Student: This site poses a mixed chemical problem. Greasy side chains lie beside acidic ones, and stretches of loop leave backbone groups open to hydrogen bonds. A binder has to cover the first, balance the second and satisfy the third. The target is the bacterial UPF0434 protein COR54_18745, perhaps only one domain of it, with this sequence: MTIDAELLKILACPESKKPLAYFREEGFLFCPDSRLKYPVKDGVPVLIVEEAERLDEASASTLEKRARESGLL
The binder is a 72-residue minibinder, and its starting sequence is: SNGEKVELKEFLNSDKFVEMVREAAKKNGRDPDKAREYADSIRDFLIKNFGDRAKQQSEDAIDVMADNALKQ

A model of the two together, with the target as the first chain:
């Protein structure tokens, strides 16, 4: 299951307040500014910072590049 | 804090959420006197999309979503 397009339009990172990149196939939302990955469970985003994975700089940079190349940002 | 968890359905039906929406309306040039109408619409949309599977959500995330919902 995937996030509905109308919902995706209003989603944002609760920490940075910036837009999120949706990696649909992998099932997560990514914020480059905070380096946080938020899980998507059964098409539902879990935007809770304490439950998110915080990435190191190198991993976040790689994901940001992938997101830009894929048009997710 | 941006990590404050709230029970989604209870929060979206609360007066606190209406006031959150009123402030978002002011910020985005909408009529704050229609805050309850906007809040009802946003609540219904969010409950439809989150259902019973996401019982909790971040209050800060709800705040940003309400703000984004009231932008053009």
């Amino acid at each position: 299951m995937t996030i509905d397009a109308e919902l995706l339009k209003i989603l944002a990172c609760p920490e940075s307040k910036k837009p999120l990149a949706y990696f649909r196939e992998e099932g997560f939302l990514f914020c480059p500014d905070s380096r946080l990955k938020y899980p998507v469970k059964d098409g539902v985003p879990v935007l809770i910072v304490e439950e998110a994975e915080r990435l190191d700089e190198a991993s976040a940079s790689t994901l940001e590049k992938r997101a830009r190349e894929s048009g997710l940002l | 804090s941006n990590g404050e968890k709230v029970e989604l359905k209870e929060f979206l039906n609360s007066d606190k959420f209406v006031e959150m929406v009123r402030e978002a309306a002011k910020k985005n040039g909408r009529d704050p006197d229609k805050a309850r109408e906007y809040a009802d619409s946003i609540r219904d949309f969010l409950i439809k999309n989150f259902g019973d599977r996401a019982k909790q959500q971040s209050e800060d995330a709800i705040d940003v979503m309400a703000d984004n919902a009231l932008k053009q």

Tutor: One caution first: the structures here, and the direction of every change in binding, are computed predictions that no measurement has confirmed. In the starting model, the binder's Phe45, Asn49 and Phe50 sit on a helix against the target's Leu7, with Phe45 also reaching Glu6 and Ile10. Arg53 and Ala54 follow in a loop over Asp42 and Val44. Gln57 and Ser58 form a strand along Leu47 and Ile48, and the last helix, from Asp60 to Asn68, covers Ile10 to Pro14 and Lys17. Lys5, on the first strand, pairs with Glu51.

Student: Take K5A+M65Q as the first design. Lys5 packs on the target's Ile48 and forms a salt bridge with Glu51, while Met65, on the last helix, packs on Ile10 and Leu11. What happens?

Tutor: It scores far below the incumbent, which here is the starting design. Ala5 only grazes Ile48 and has no charge to offer Glu51, which may be part of the cost. Gln65 still packs on Ile10 and Leu11, but it puts a polar group against two greasy residues. The pair can't be split.

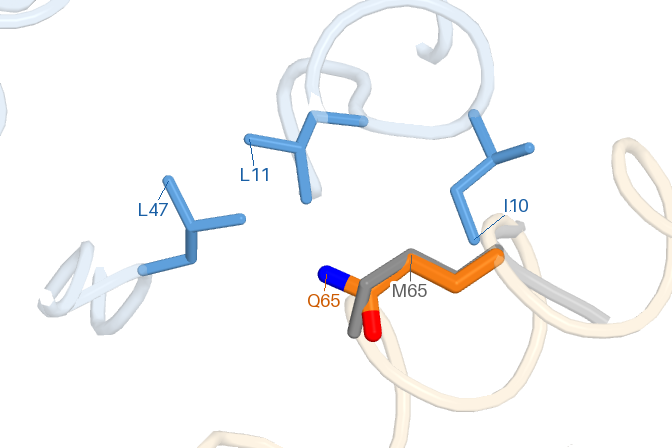
Close-up of M65Q with the target's Ile10, Leu11 and Leu47; the old side chain is gray, the new one orange and the target's residues blue. The close-ups each come from a single predicted structure, whose polar contacts are dashed; the text goes by what most predictions agree on, which may be fewer bonds.

Student: Next, Q56V+Q57I on the second strand. Gln56 makes only light contact with Ile48. Gln57 packs on Leu47, and its side chain hydrogen-bonds to the backbone of Pro45 and Leu47. Would greasier residues suit this strand?

Tutor: The predictions say no: the modelled interaction gets much weaker. Ile57 loses both hydrogen bonds and the Leu47 packing, keeping a slight touch on Ile48, and Val56 does no more than Gln56 did. Elsewhere, Ala54 comes off Val44 and Asp60 off Pro14. A likely reason is that isoleucine has no polar group to replace glutamine's hydrogen bonds.

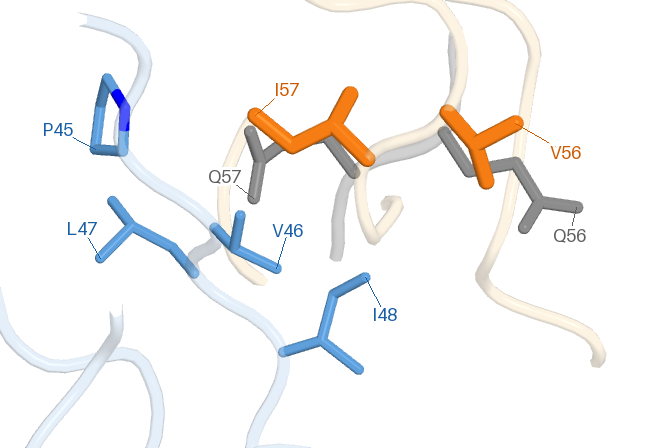
Close-up of Q56V and Q57I with the target's Pro45, Val46, Leu47 and Ile48.

Student: A69M is a single mutation near the end of the last helix, where Ala69 just brushes the target's Ile10. Does a longer side chain help?

Tutor: It ranks level with the incumbent, so Ala69 stays. Met69 does pack on Ile10, yet that extra greasy contact brings no predicted gain. The contacts don't say why.

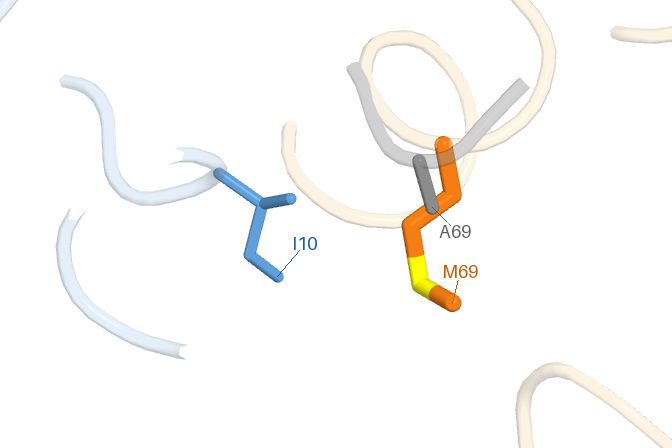
Close-up of A69M with the target's Ile10.

Student: N49Q lengthens a side chain on the third helix but keeps its amide. Asn49 packs on the target's Leu7. Is the extra length worth anything?

Tutor: Yes, this design ranks higher and becomes the incumbent, so Gln49 carries forward. It still packs on Leu7, so the listed contacts don't explain the gain. The longer side chain may simply cover more surface.

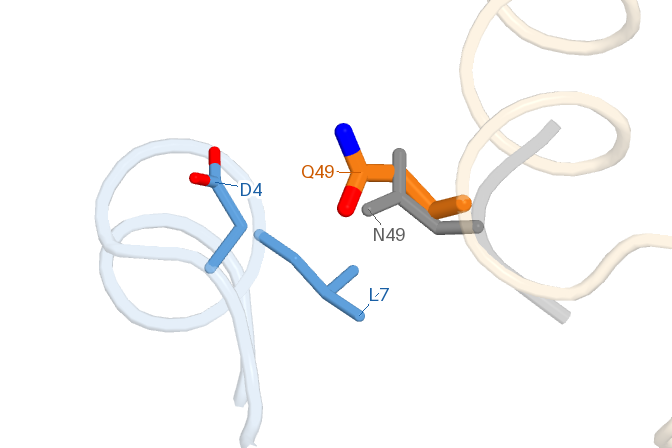
Close-up of N49Q with the target's Asp4 and Leu7.

Student: Now L46E+S58R. Leu46 lightly touches Leu7 and Ile10, and Ser58 packs on Ile48. Both replacements are charged.

Tutor: This one is expected to be a far weaker binder, and the incumbent stands. The model finds no reliable placement for the new side chains, so there are no contacts to interpret. Charge brought close to greasy target residues is a plausible problem, but the two mutations came together.

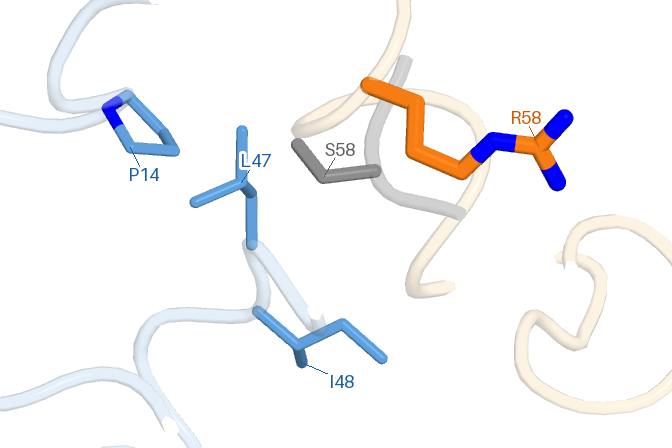
Close-up of S58R with the target's Pro14, Leu47 and Ile48.

Student: Q49L returns to the third helix. Gln49 packs on Leu7, a greasy neighbor, so leucine looks like a natural partner. Is it?

Tutor: It scores below the incumbent, a plain loss though not a drastic one. Leu49 packs on Leu7 and on Asp4 as well, so contact isn't what is missing. Because this mutation stands alone, the loss belongs to it. Leucine probably suits the acidic Asp4 less well than a polar side chain does.

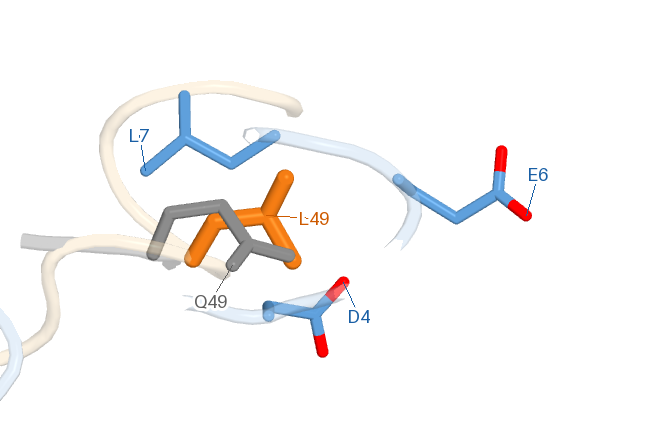
Close-up of Q49L with the target's Asp4, Glu6 and Leu7.

Student: What if Q49L comes with R53Y? In the incumbent, Arg53 packs on Met1, Asp42 and Val44, and its side chain hydrogen-bonds to the backbone of Asp42.

Tutor: The pair is predicted to destabilize the complex severely. Leu49 packs on Leu7 and Pro45. Tyr53 keeps Asp42 and Val44 but loses Met1 and the hydrogen bond. Phe45 leaves Glu6, Phe50 leaves Leu7 and Ala54 leaves Val44. Tyrosine also lacks arginine's positive charge, which may matter beside Asp42. Q49L alone cost less, so the combination is worse than that one mutation.

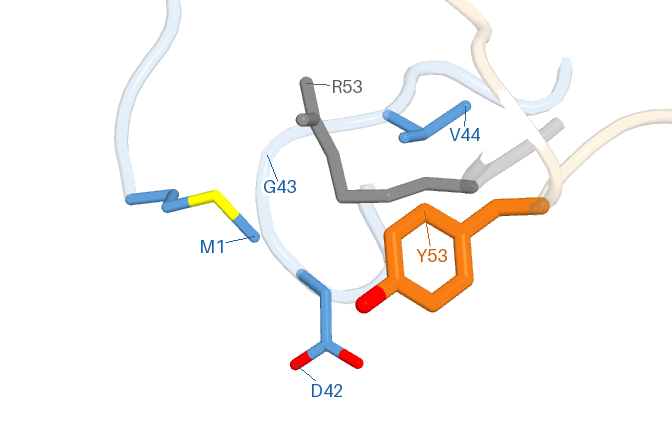
Close-up of R53Y with the target's Met1, Asp42, Gly43 and Val44.

Student: L46I+N68D makes two small changes in shape. Leu46 grazes Leu7 and Ile10. Asn68 packs on Ile10, and its side chain hydrogen-bonds to that residue's backbone.

Tutor: Small in shape, but the design ranks far lower. Ile46 has no lasting contact with the target, Asp68 keeps the Ile10 packing without the hydrogen bond, and Ala54 loses Val44. Swapping a neutral amide for a negative charge may explain the lost bond, though Ile46 could share the blame.

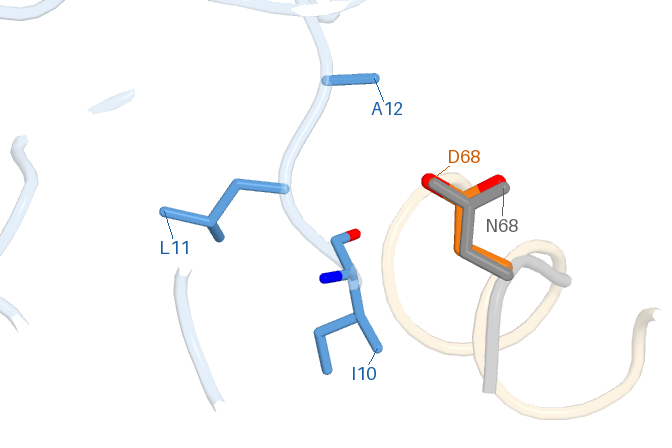
Close-up of N68D with the target's Ile10, Leu11 and Ala12.

Student: Next comes R53H+A61N. Arg53 has the contacts we just covered, to Met1, Asp42 and Val44, and Ala61 packs on Leu47 from the last helix.

Tutor: The modelled interaction gets much weaker, and the whole binder shifts on the target. His53 keeps only Val44. Asn61 packs on Pro14, and its side chain hydrogen-bonds to the backbone of Ala12. Lys5 gains a salt bridge with Glu50 but loses Ile48, and Ala69 now packs on Ile10. Phe50 leaves Leu7 and Ala54 leaves Val44. Histidine is shorter than arginine, which may be why Asp42 is lost, but neither mutation can be blamed alone.

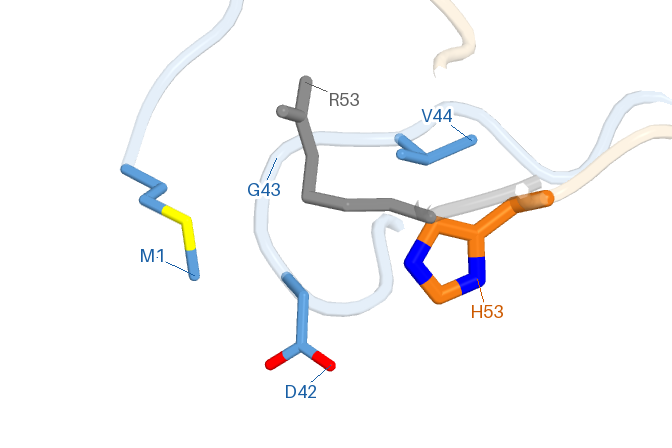
Close-up of R53H with the target's Met1, Asp42, Gly43 and Val44.

Student: Q49N+Q57I puts asparagine back at 49, where Gln49 packs on Leu7, and isoleucine at 57, where Gln57 packs on Leu47 and bonds to the backbone of Pro45 and Leu47.

Tutor: It falls far below the incumbent. Asn49 still packs on Leu7, while Ile57 holds no steady contact at all. As in the earlier isoleucine design, the lost polar group is a likely factor, but again a second mutation is present.

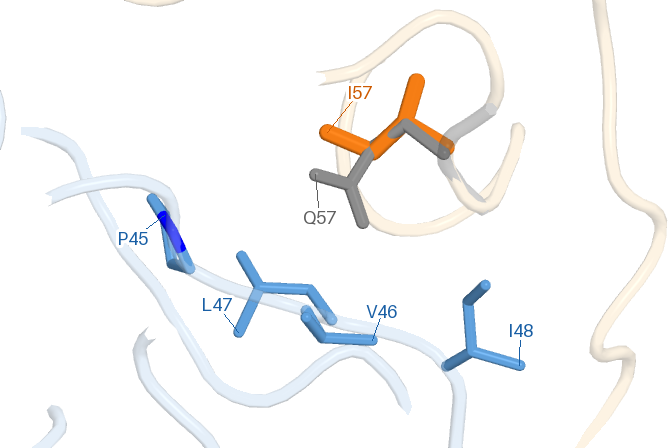
Close-up of Q57I with the target's Pro45, Val46, Leu47 and Ile48.

Student: How about A54V+Q56D? Ala54 packs on Val44 from the loop, and Gln56 has no steady contact.

Tutor: This design scores above the incumbent and replaces it, so Val54 and Asp56 join Gln49. Val54 packs on Val44 and Val46, and Asp56 just touches Ile48. Gln49 also picks up Asp4, while Arg53 lets go of Met1. The larger greasy side chain at 54 probably helps cover the two valines, but the share due to Asp56 is unknown.

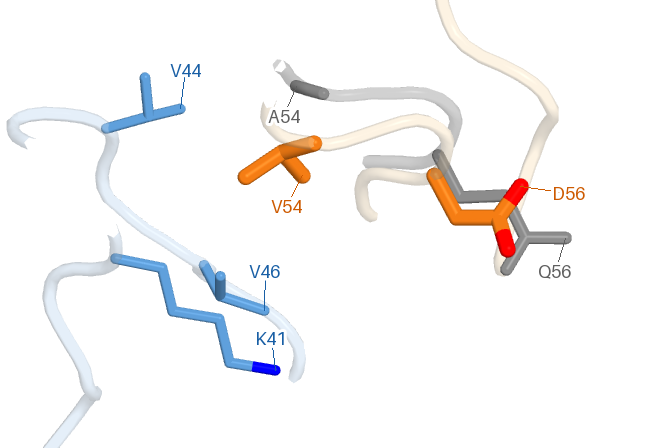
Close-up of A54V and Q56D with the target's Lys41, Val44 and Val46.

Student: Then V54W goes further in size, paired with K5Y. Val54 packs on Val44 and Val46, and Lys5 packs on Ile48 and pairs with Glu51.

Tutor: Further isn't better here: the pair is expected to be a much weaker binder. Neither Tyr5 nor Trp54 keeps a steady contact. Arg53 trades Asp42 for a hydrogen bond to the backbone of Lys41, and Gln57 loses its bond to Leu47's backbone. Asp56 gains packing on Val46 and a backbone-to-backbone bond with Leu47, without rescuing the design. Tyrosine can't replace lysine's charge beside Glu51, and tryptophan may be too bulky for the loop.

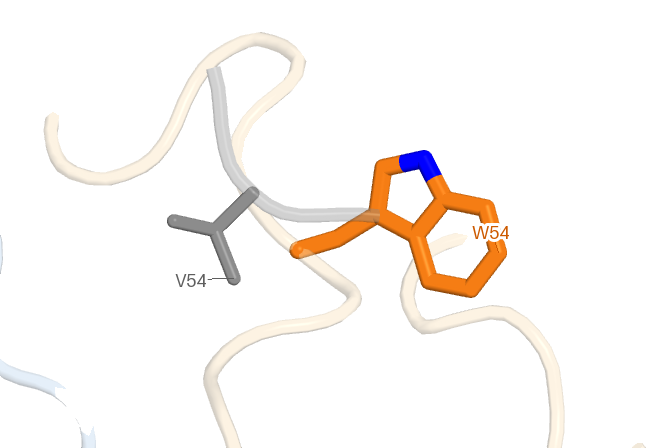
Close-up of V54W, with the old binder laid onto the new pose and no target residue close enough to be drawn.

Student: V64L+A66V works on the last helix. Val64 packs on Ala12 and Lys17, and Ala66 has no steady contact.

Tutor: The pair is predicted to stabilize the complex, so Leu64 and Val66 carry forward in a new incumbent. Leu64 touches the same two residues and Val66 still touches none. Val54 even loses Val46, and Ser58 a hydrogen bond to Leu47's backbone. The contact list therefore doesn't explain the gain. Leucine's extra greasy surface may contribute.

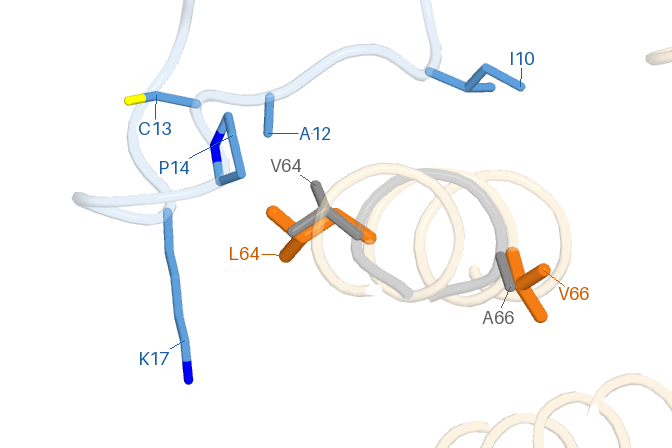
Close-up of V64L and A66V with the target's Ile10, Ala12, Cys13, Pro14 and Lys17.

Student: Does the trend continue with L64F+A69D? Leu64 packs on Ala12 and Lys17, and Ala69 brushes Ile10.

Tutor: It ranks far lower. Phe64 keeps both contacts and adds Pro14, while Ala61 loses Pro14. Asp69 still only brushes Ile10. A negative charge next to that greasy residue is a poor match, and phenylalanine may be too large, but the design can't separate the two.

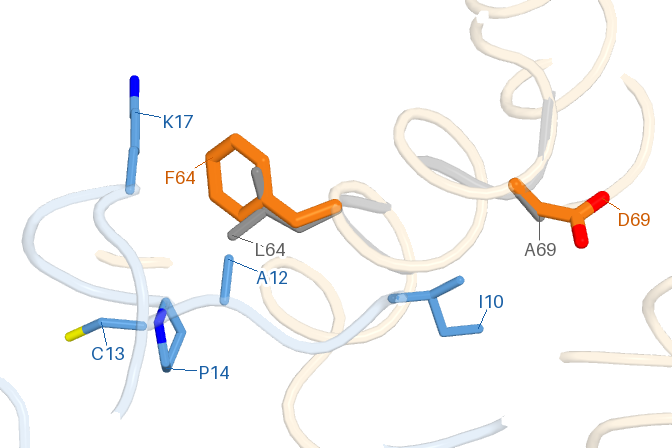
Close-up of L64F and A69D with the target's Ile10, Ala12, Cys13, Pro14 and Lys17.

Student: A35V+A61Y, then. Ala35 has no steady contact, and Ala61 packs on Pro14 and Leu47.

Tutor: The modelled interaction weakens greatly, even though Tyr61 gains contacts. It packs on Ala12, Pro14 and Leu47, and its side chain hydrogen-bonds to Ala12's backbone. Val35 touches nothing. Meanwhile Lys5 loses both Ile48 and Glu51, and Gln49 loses Asp4. Tyrosine's bulk may push the binder out of place, though V35 remains a possible contributor.

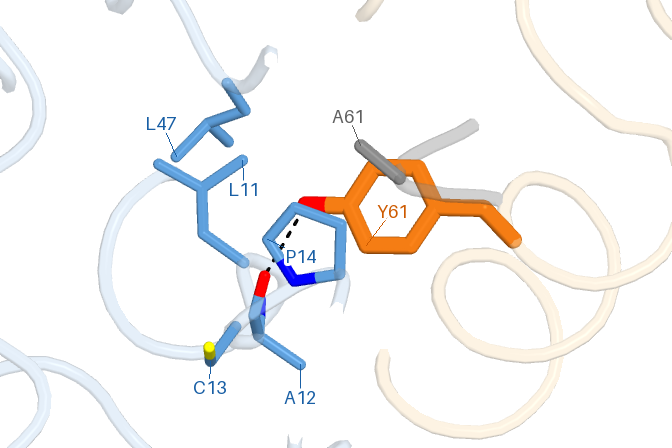
Close-up of A61Y with the target's Leu11, Ala12, Cys13, Pro14 and Leu47.

Student: L64V+M65I puts valine back at 64, and isoleucine at 65. Leu64 packs on Ala12 and Lys17, and Met65 on Ile10 and Leu11.

Tutor: The design scores below the incumbent, by a moderate margin. Both new residues touch the same target residues as before. Val54 regains Val46 and Ser58 its bond to Leu47's backbone, so the contacts don't account for the loss. It would fit a preference for the larger leucine at 64, but Ile65 muddies that reading.

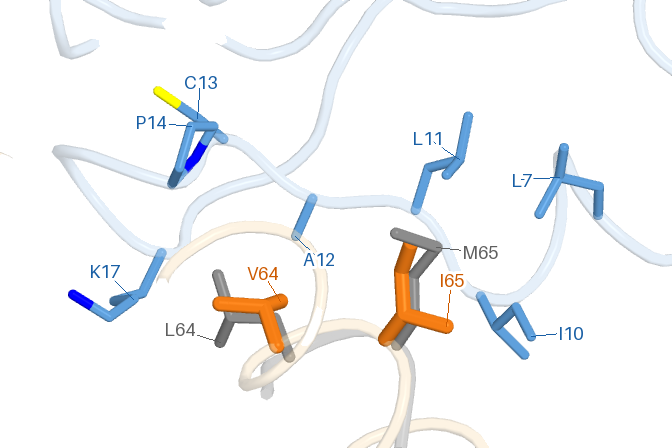
Close-up of L64V and M65I with the target's Leu7, Ile10, Leu11, Ala12, Cys13, Pro14 and Lys17.

Student: With Q49E+A61F, Gln49, which packs on Asp4 and Leu7 and hydrogen-bonds to Asp4, becomes an acid. Ala61, on Pro14 and Leu47, becomes aromatic.

Tutor: This is expected to be a far weaker binder, and the model can't place either new side chain with confidence. Glutamate would set a negative charge near Asp4's own, a likely repulsion. Phe61 may add a problem of size.

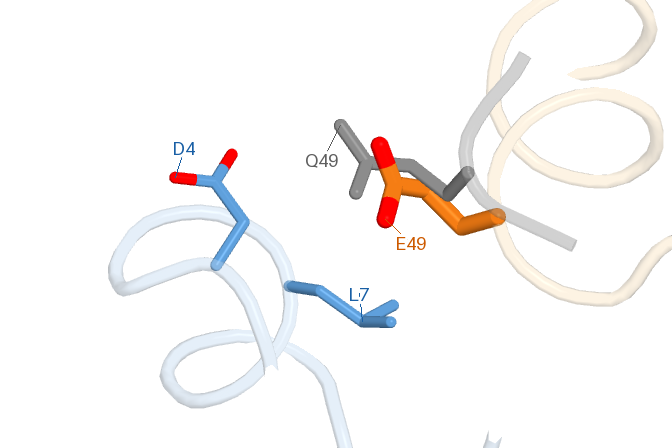
Close-up of Q49E with the target's Asp4 and Leu7.

Student: D56N+Q57M goes back to the second strand. Asp56 lightly touches Ile48, and Gln57 has its Leu47 packing and two backbone hydrogen bonds.

Tutor: It lands far below the incumbent despite a busy Asn56, which packs on Val44, hydrogen-bonds through its side chain to Pro45's backbone, and pairs backbone to backbone with Leu47. Met57 keeps the Leu47 packing but neither of glutamine's bonds. Leu64 gains Pro14, Gln49 loses Asp4, and Arg53 loses Val44 and its bond to Asp42. Methionine's lack of a polar amide is the likeliest weakness, though not an isolated one.

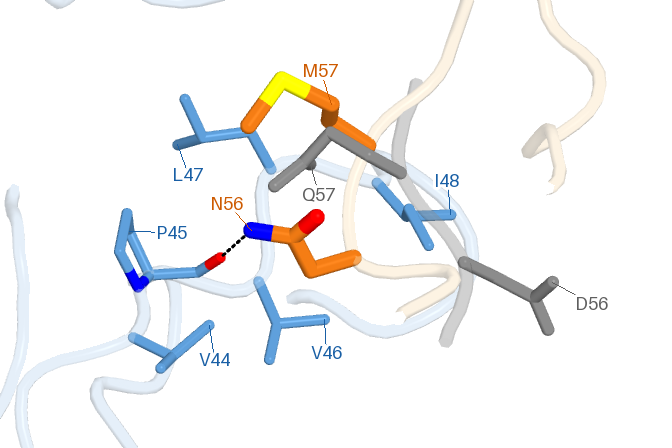
Close-up of D56N and Q57M with the target's Val44, Pro45, Val46, Leu47 and Ile48.

Student: And Q57M+S58A? Gln57 is as before, and Ser58 packs on Ile48.

Tutor: It is predicted to destabilize the complex badly, and the incumbent holds. Neither Met57 nor Ala58 keeps a steady contact, Gln49 loses Asp4 and Ala61 loses Pro14. Two polar side chains have gone from a strand that runs along open backbone, which may be why it lets go.

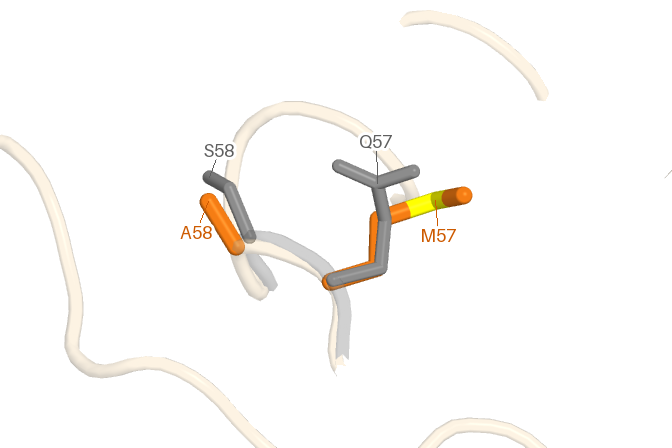
Close-up of Q57M and S58A, with the old binder laid onto the new pose and no target residue close enough to be drawn.

Student: So which design is best overall?

Tutor: The one carrying N49Q+A54V+Q56D+V64L+A66V. It ranks far above the start, and its interface is modelled with confidence. Its sequence is: SNGEKVELKEFLNSDKFVEMVREAAKKNGRDPDKAREYADSIRDFLIKQFGDRVKDQSEDAIDLMVDNALKQ

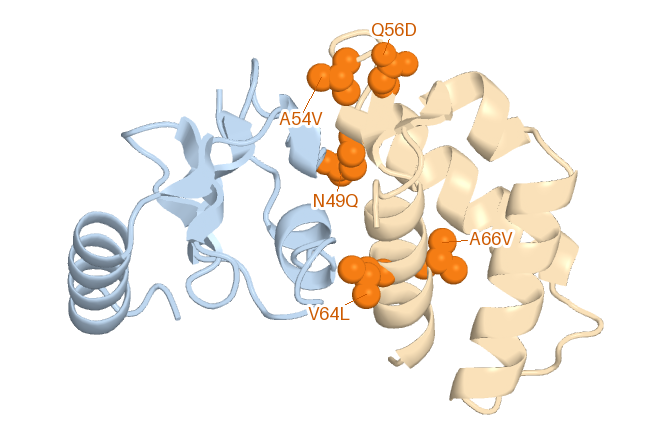
The whole final complex, with the target pale blue, the binder pale orange and the side chains that differ from the start as orange spheres.

Student: What does this target want from a binder, then?

Tutor: The predictions favor a greasy core with polar side chains at set points. Position 49 is the clearest case: a long, neutral amide beats both asparagine and leucine in single mutations. At 57, glutamine looks hard to replace, since isoleucine and methionine each fail twice, though always with a partner mutation. Arg53 over Asp42, Lys5 beside Glu51, Ser58 on Ile48 and Asn68 at Ile10's backbone also seem worth keeping, on paired evidence only.

For the greasy contacts, the predictions favor medium-sized side chains: valine at 54, leucine at 64 and methionine at 65, again from paired mutations. Position 61 seems to want alanine, as asparagine, tyrosine and phenylalanine all came in losing pairs. Phe45 and Phe50 cover Leu7 throughout the best designs, but no replacement was tried.

What to avoid is acid near Asp4 or Ile10, greasy residues in place of Gln57, and bulk at 54, 61 or 64. Nor should new contacts be taken as proof of progress: Leu49, Tyr61 and Asn56 all gained some in designs that ranked lower.